A tyrosine on one helix of the target gives this site its most recognizable landmark, a flat aromatic ring flanked by charged and greasy neighbors. The target is a putative endonuclease from Bacteria, and the binder is a minibinder of 94 residues.

Target sequence: MNWVVYVLRCADDSLYTGITKDIERRIYEHNECDQKGAKYTRARRPVKLVYQEPHEDRASASQREHAIKQLSRSQKLGLVNAS

Starting binder sequence: SLAAFVKYLRELREYLQIIAQAKREGRERLARIYRRNLKMYIRQFLRKVGDPEIARIAKEIGEEAVKYANKTPEEIEEGIKELEKLVKKYERLQ

Folding the sequences together gives this model.
């Protein structure tokens, strides 16, 4: 019930997609935690949440994450700007 | 460059917007995380900006943005409006 699919905008304007059950903790980890962050975002800090959508379970969130990752940059920006 | 400075001003505005919204929703931990990220962003810009005049102005504006980030959502809105004016001013100079 508490899953979200999210998009971060990195300091170099690249976009990162992920899923989590706790968006506040995950933003902190991406920006400040070297152990639990992601290699991609760690190199491109600070990162900022620009999009999120709720999902009822992990399977739904994971499927949507995969779909968003297949989008072009322009399509991702369209998603971000429509919200 | 001037384009980079305009982008910097837009980022400060966006940070204040998400901080104010987090505070309105009672999410103070999230607001504190965003304020730290704002400070990190400002330091990174100042480290990379070459033009000393832009650096001086960017530092002053960045410090004001950080002060606003600790205030109430209503007070933060004042800072957002000031940043909007600056964005428009410097966009016209491009």
């Amino acid at each position: 019930m508490n899953w979200v699919v999210y998009v971060l905008r990195c300091a170099d304007d690249s976009l990162y997609t992920g899923i989590t059950k706790d968006i506040e903790r995950r933003i902190y980890e991406h920006n400040e935690c070297d152990q639990k962050g992601a290699k991609y975002t760690r190199a491109r800090r600070p990162v900022k949440l620009v999009y999120q959508e709720p999902h009822e379970d992990r399977a739904s969130a994971s499927q949507r994450e995969h779909a968003i990752k297949q989008l072009s940059r322009s399509q991702k920006l369209g998603l971000v700007n429509a919200s | 460059s001037l384009a980079a400075f305009v982008k910097y001003l837009r980022e400060l505005r966006e940070y204040l917007q998400i901080i104010a919204q987090a505070k309105r929703e009672g999410r103070e931990r999230l607001a504190r995380i965003y304020r730290r990220n704002l400070k990190m962003y400002i330091r990174q810009f100042l480290r990379k900006v070459g033009d000393p005049e832009i650096a001086r102005i960017a530092k002053e504006i960045g410090e004001e943005a950080v002060k606003y980030a600790n205030k109430t959502p209503e007070e933060i809105e004042e800072g957002i409006k000031e940043l909007e004016k600056l964005v428009k001013k410097y966009e016209r100079l491009q």

The tyrosine is target Y28. Its helical neighbors I23, E24, I27, N31 and E32 form one side of the site, while R9, D13, K48 and the R45-P46 loop form the other. In the starting design, I33 on the binder's second helix packed on Y28, and R27 and R36 paired with the acids E24 and E32. On the first helix, E11 and E14 both formed salt bridges with R9 and K48. All structures here are computed, and every effect on binding is a model's score of the predicted interface, not a measurement.

The first variant combined E14I + L30Y + M40Q. In the starting design, E14 formed salt bridges with target R9 and K48, L30 on the second helix packed on E24, and M40 packed on R45 and P46. The variant took a large predicted loss, so the starting design remained the current lead. The model settled on no reliable placement, leaving no new contacts to read. One likely factor is that isoleucine at 14 has no charge to offer two basic residues.

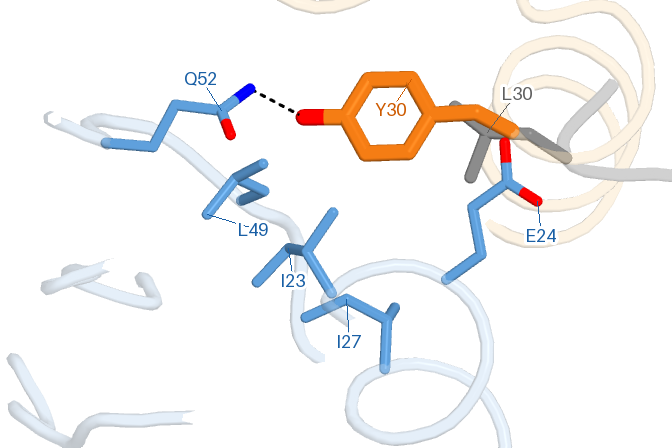
L30Y near target residues I23, E24, I27, L49 and Q52, with the old side chain in gray, the new one in orange and the target in blue. Throughout, dashed lines are the polar contacts of just the one model drawn; only those that persist from model to model count as bonds in the text.

Next came E11Q + L30I, again on the starting design. E11 bridged R9 and K48, though it also sat close to the like-charged D13, and L30 packed on E24. By the score this variant was far inferior, and the lead did not change. Its predicted pose was too uncertain to interpret. Glutamine is close to glutamate in size but neutral, so the loss of charge beside R9 and K48 may have contributed.

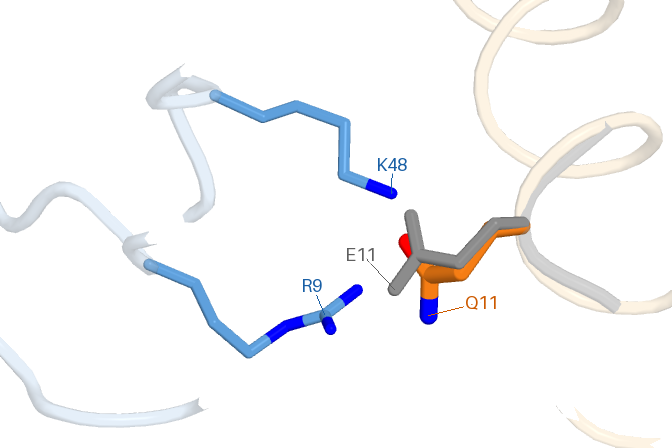
E11Q beside target R9 and K48, with the variant laid onto the earlier design's pose.

E11D + R29F kept the negative charge at 11 but shortened its side chain. At 29, near the start of the second helix, it replaced an arginine that only grazed D22, E24 and R25 with an aromatic ring. The result was a plain predicted loss, and the starting design stayed in the lead. With no dependable pose, the contacts cannot say which edit mattered; aspartate's shorter reach toward the two basic residues is one possible reason.

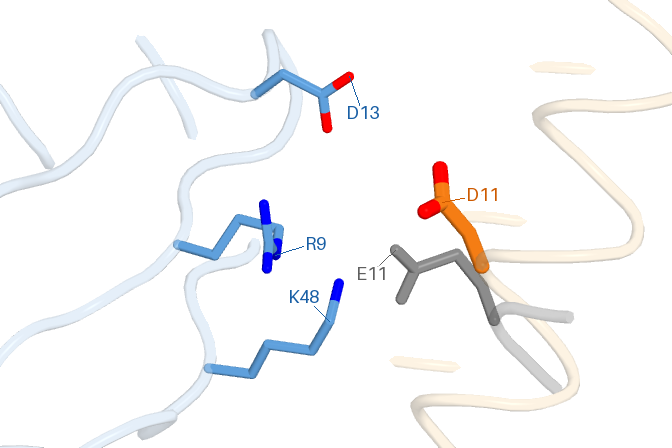
E11D beside target R9, D13 and K48.

I33M + K39A changed two positions on the second helix. I33 packed on target Y28, while K39 had no steady contact with the target. The score showed a large predicted gain, and the variant became the current lead, carrying both edits forward. M33 now packed on I27 and N31 as well as Y28, and A39 still touched nothing steadily. Elsewhere, E14 packed on R9, R29 on Y28 and Y34 on K48, while N37 no longer packed on N31 and M40 no longer packed on R45. Methionine's longer, flexible side chain probably helped it touch more of the helix, but the two edits were not separated.

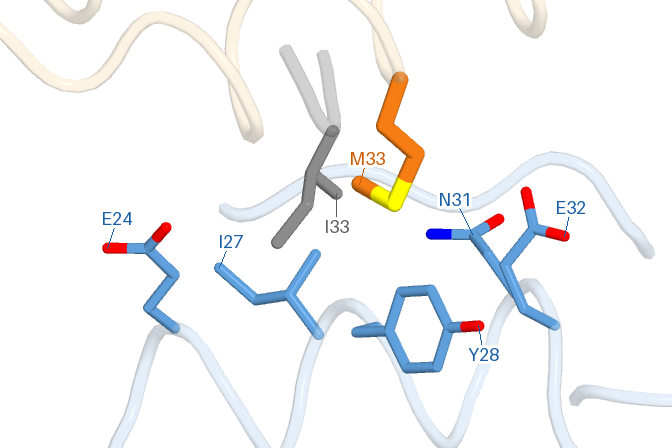
I33M near target E24, I27, Y28, N31 and E32.

On this new lead, I18Q + L30Q placed polar amides at two greasy positions. I18 packed on K48 from the first helix, and L30 packed on E24 from the second. The predicted loss was large, and the lead was kept. The model gave no trustworthy arrangement for the new side chains. A plausible cause is that glutamine, being polar, replaced nonpolar packing at both positions.

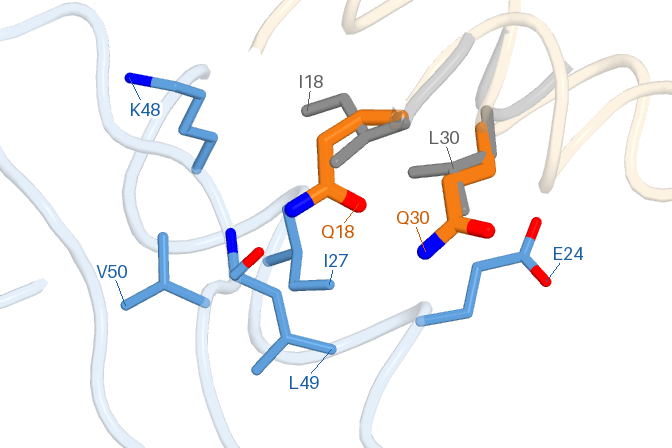
I18Q and L30Q near target E24, I27, K48, L49 and V50, with the variant laid onto the earlier design's pose.

Y15T + N37Q altered one residue on each helix. Y15 packed on K48; N37 hydrogen-bonded to N31 and packed on P46. This variant, too, scored far below the current lead and was set aside. No confident contacts emerged for either replacement. Threonine is much smaller than tyrosine and lacks its ring, so lost packing against K48 is a reasonable suspicion, though N37Q could also have contributed.

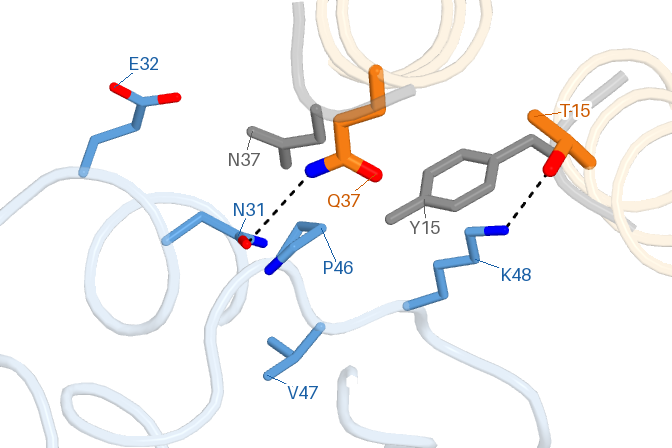
Y15T and N37Q near target N31, E32, P46, V47 and K48.

R29F + M33I + N37A returned position 33 to its original isoleucine and changed two other positions on the second helix. In the current lead, R29 packed on Y28, M33 packed on I27, Y28 and N31, and N37 hydrogen-bonded to N31 and packed on P46. The variant was far superior by the score and became the current lead, with all three edits carried forward. F29 packed on both E24 and Y28, I33 packed on Y28 alone, and A37 only brushed N31 and P46. M40 regained packing on R45 and Y41 on P46, while E14 lost its packing on R9 and K7 again sat close to the like-charged R9. An aromatic ring at 29 plausibly suits the neighboring tyrosine, but the gain belongs to the three edits together.

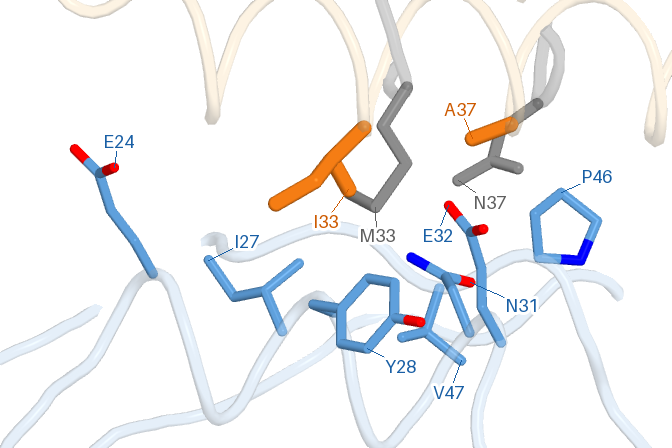
M33I and N37A near target E24, I27, Y28, N31, E32, P46 and V47.

The next variant was E11Y + I18D + Y34I. E11 held salt bridges with R9 and K48, I18 now barely met K48, and Y34 packed on I27 and K48 while hydrogen-bonding to the backbone of L49. A large predicted loss followed, leaving the lead in place. Y11 packed on R9 and hydrogen-bonded to D13, and D18 formed a salt bridge with K48, but I34 made no steady contact. E14 also lost its salt bridge with K48, and Y41 its packing on P46. The new charge pair at 18 probably could not make up for the contacts lost elsewhere.

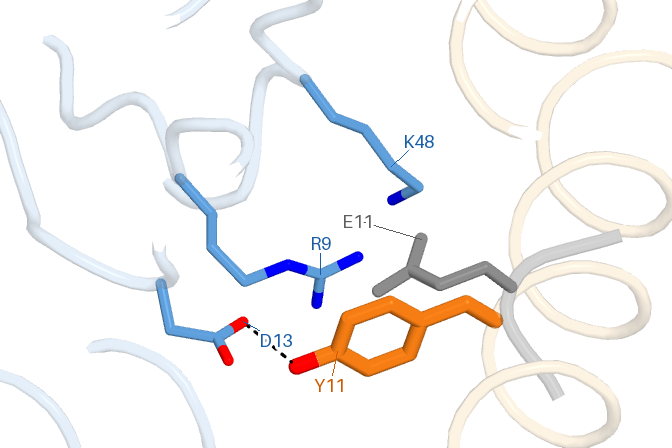
E11Y beside target R9, D13 and K48.

L30H + Y41K replaced two residues on the second helix that packed on the target, L30 on E24 and Y41 on P46. By the score the variant was far inferior, so the current lead carried on unchanged. The predicted complex was too uncertain to show what H30 or K41 touched. Histidine is more polar than leucine, which may have weakened the packing at 30, but the earlier loss with L30I suggests that polarity need not be the whole story.

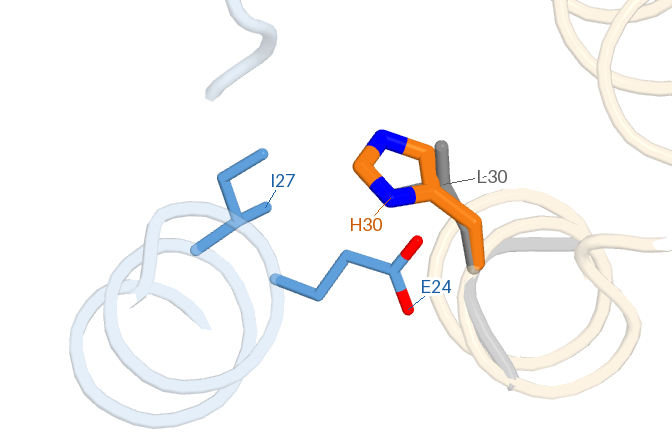
L30H near target E24 and I27, with the variant laid onto the earlier design's pose.

Y15F + L30D + A37H made a smaller change at 15, removing only the tyrosine's hydroxyl. Y15 packed on K48, L30 packed on E24, and A37 barely reached N31 and P46. The variant showed a large predicted loss and was not carried forward. Its pose was unreliable, so the contacts do not explain the result. Aspartate at 30 would put a negative charge near the acidic E24, a likely source of repulsion.

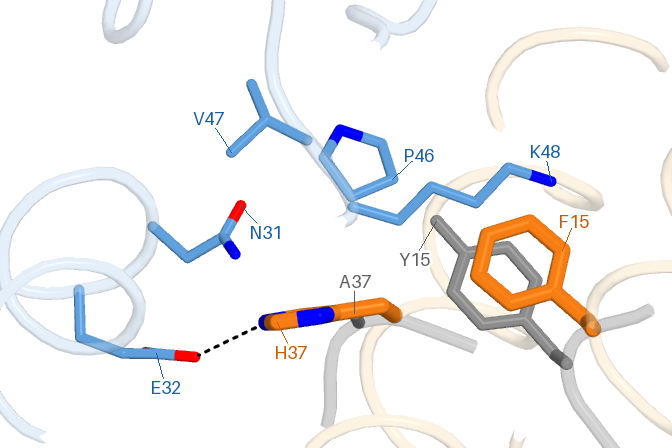
Y15F and A37H near target N31, E32, P46, V47 and K48.

A37G + Y41L trimmed two side chains facing the P46 region. A37 had only faint contact with N31 and P46, whereas Y41 packed on P46. The score was essentially level with the current lead, which was retained. Both G37 and L41 merely grazed P46. Y15 gained packing on P46, while E11 lost its salt bridge with R9, Y34 lost its packing on I27, and K7 moved out of its unfavorable closeness to R9. These gains and losses may have roughly balanced.

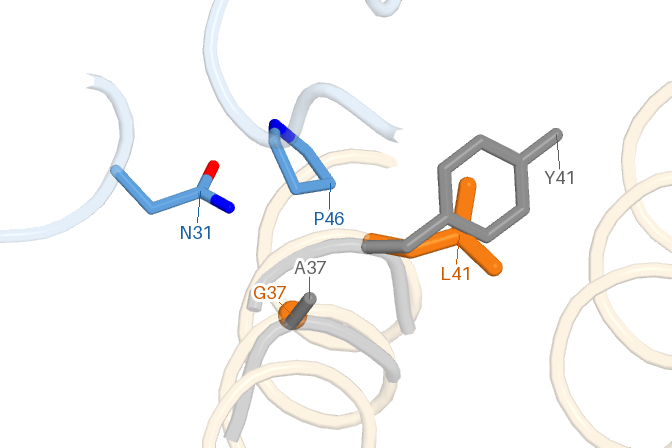
A37G and Y41L near target N31 and P46.

F29Y + L30M + R36P covered three positions on the second helix. F29 packed on E24 and Y28, L30 packed on E24, and R36 formed a salt bridge with E32. The variant suffered a large predicted loss, and the lead stood. Y29 kept both of its predecessor's contacts and M30 added I27 to E24, but P36 barely touched E32. The likeliest culprit is R36P, since proline removes the positive charge and is generally a poor fit within a helix.

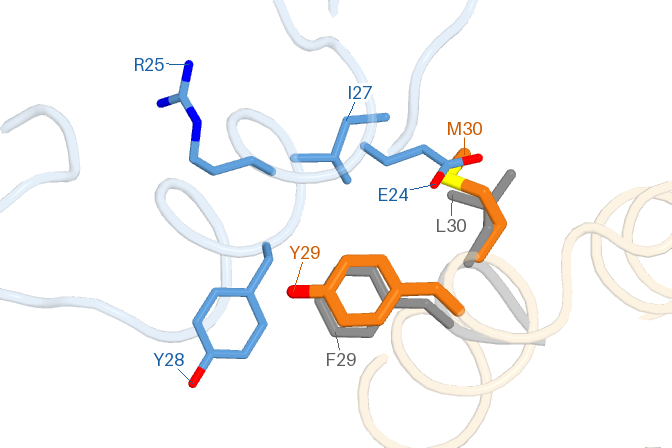
F29Y and L30M near target E24, R25, I27 and Y28.

E11L + E14Y + F29V removed both first-helix glutamates that bridged R9 and K48, along with the phenylalanine packed on E24 and Y28. E14 had also packed on K48. This was another variant far inferior by the score, and the current lead was unchanged. No settled pose was available. Losing two negative charges opposite two basic residues offers a simple possible explanation, although the smaller, nonaromatic valine may have added to the damage.

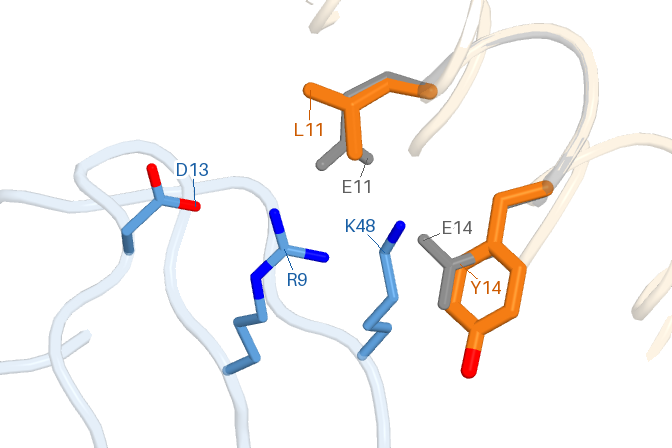
E11L and E14Y near target R9, D13 and K48, with the variant laid onto the earlier design's pose.

Y15G + M40A + Y41S cut back three side chains. Y15 packed on K48, M40 on R45 and P46, and Y41 on P46. The change brought a large predicted loss, with the lead again retained. The model could not place the complex confidently. All three replacements are much smaller, so a general loss of packing surface is the natural inference, without showing which position mattered most.

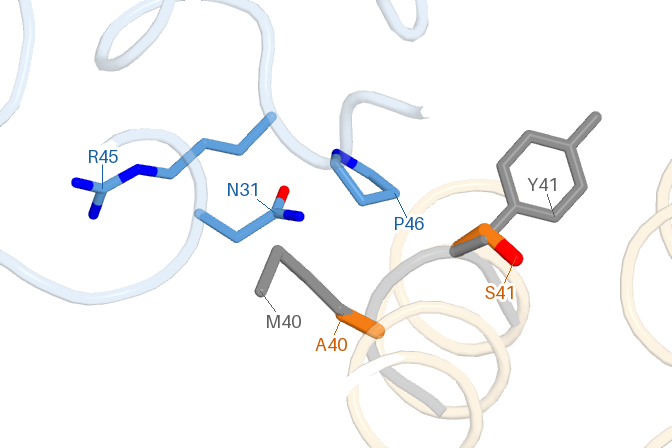
M40A and Y41S near target N31, R45 and P46, with the variant laid onto the earlier design's pose.

E11D + A37L + Q44N tested a shorter acid at 11, a bulkier residue at 37 and a shorter amide at 44. E11 bridged R9 and K48, A37 made only slight contact with N31 and P46, and Q44 hydrogen-bonded to the backbone of R45. The score fell far below that of the current lead, which remained in place. The new contacts could not be read with confidence. Shorter reach at 11 and 44 may have cost polar contacts, but A37L cannot be ruled out.

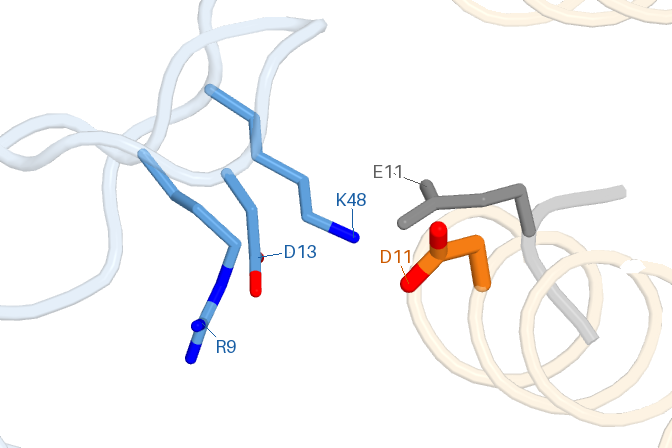
E11D beside target R9, D13 and K48.

K7Y + L30F + Y41K combined one first-helix edit with two on the second. K7 formed a salt bridge with D13 despite lying close to R9, L30 packed on E24, and Y41 packed on P46. The outcome was a large predicted loss, and the lead was not replaced. Y7 hydrogen-bonded to D13, F30 packed on E24 and I27, and K41 kept P46 while hydrogen-bonding to the backbone of A11. However, E11 lost its salt bridge with R9 and F29 its packing on E24. The loss of charge pairing at both 7 and 11 probably outweighed the added contacts.

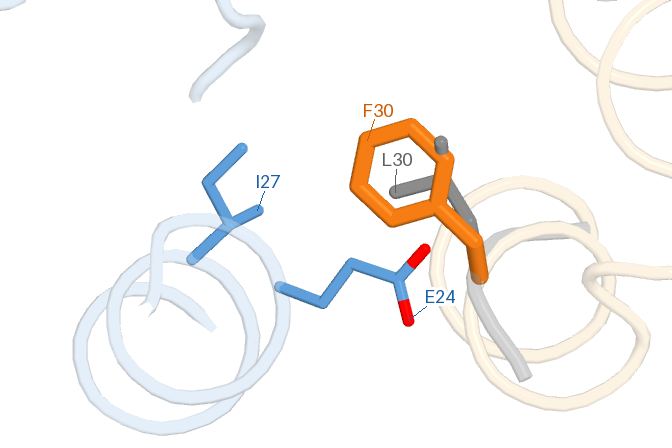
L30F near target E24 and I27.

The overall best was therefore the lead formed by R29F + M33I + N37A. Relative to the starting design it carried R29F + N37A + K39A, with I33 back in its original form, and it was far superior by the score.

Final binder sequence: SLAAFVKYLRELREYLQIIAQAKREGREFLARIYRRALAMYIRQFLRKVGDPEIARIAKEIGEEAVKYANKTPEEIEEGIKELEKLVKKYERLQ

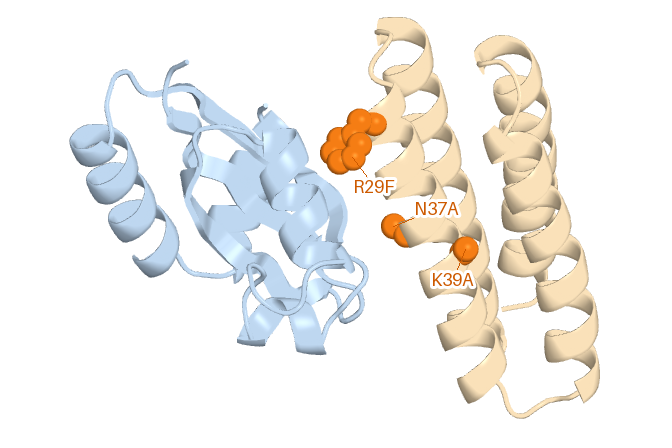
The whole final complex, with the target in pale blue, the binder in pale orange, and the side chains that differ from the start as orange spheres.

For this target, the predictions favored a binder with acids facing R9 and K48, supplied by E11 and E14. No replacement tried at either position helped, and even E11D came with losses, although always alongside other edits. K7 opposite D13, R27 opposite E24 and R36 opposite E32 completed the charge pairing; R27 was never varied, and proline at 36 looked especially risky.

Around Y28, the favored pattern was an aromatic residue at 29 and a nonpolar one at 33. Both isoleucine and methionine at 33 appeared in variants with large predicted gains, so the choice between them is unresolved. Leucine at 30 is the cautious choice: polar, aromatic and other aliphatic replacements all coincided with losses, but none was tested alone. Y34 contributed packing on I27 and K48 and a hydrogen bond to the backbone of L49.

Toward K48 and P46, Y15, M40 and Y41 supplied packing, and Q44 hydrogen-bonded to the backbone of R45. Large cuts there were disfavored in combination, though Y41L with A37G was nearly neutral. Position 37 seemed to tolerate small residues, while the larger ones tried there accompanied losses. The predictions therefore advise keeping the charge pairs matched, keeping nonpolar and aromatic packing around Y28 and P46, and avoiding edits that trade several established contacts for one new one.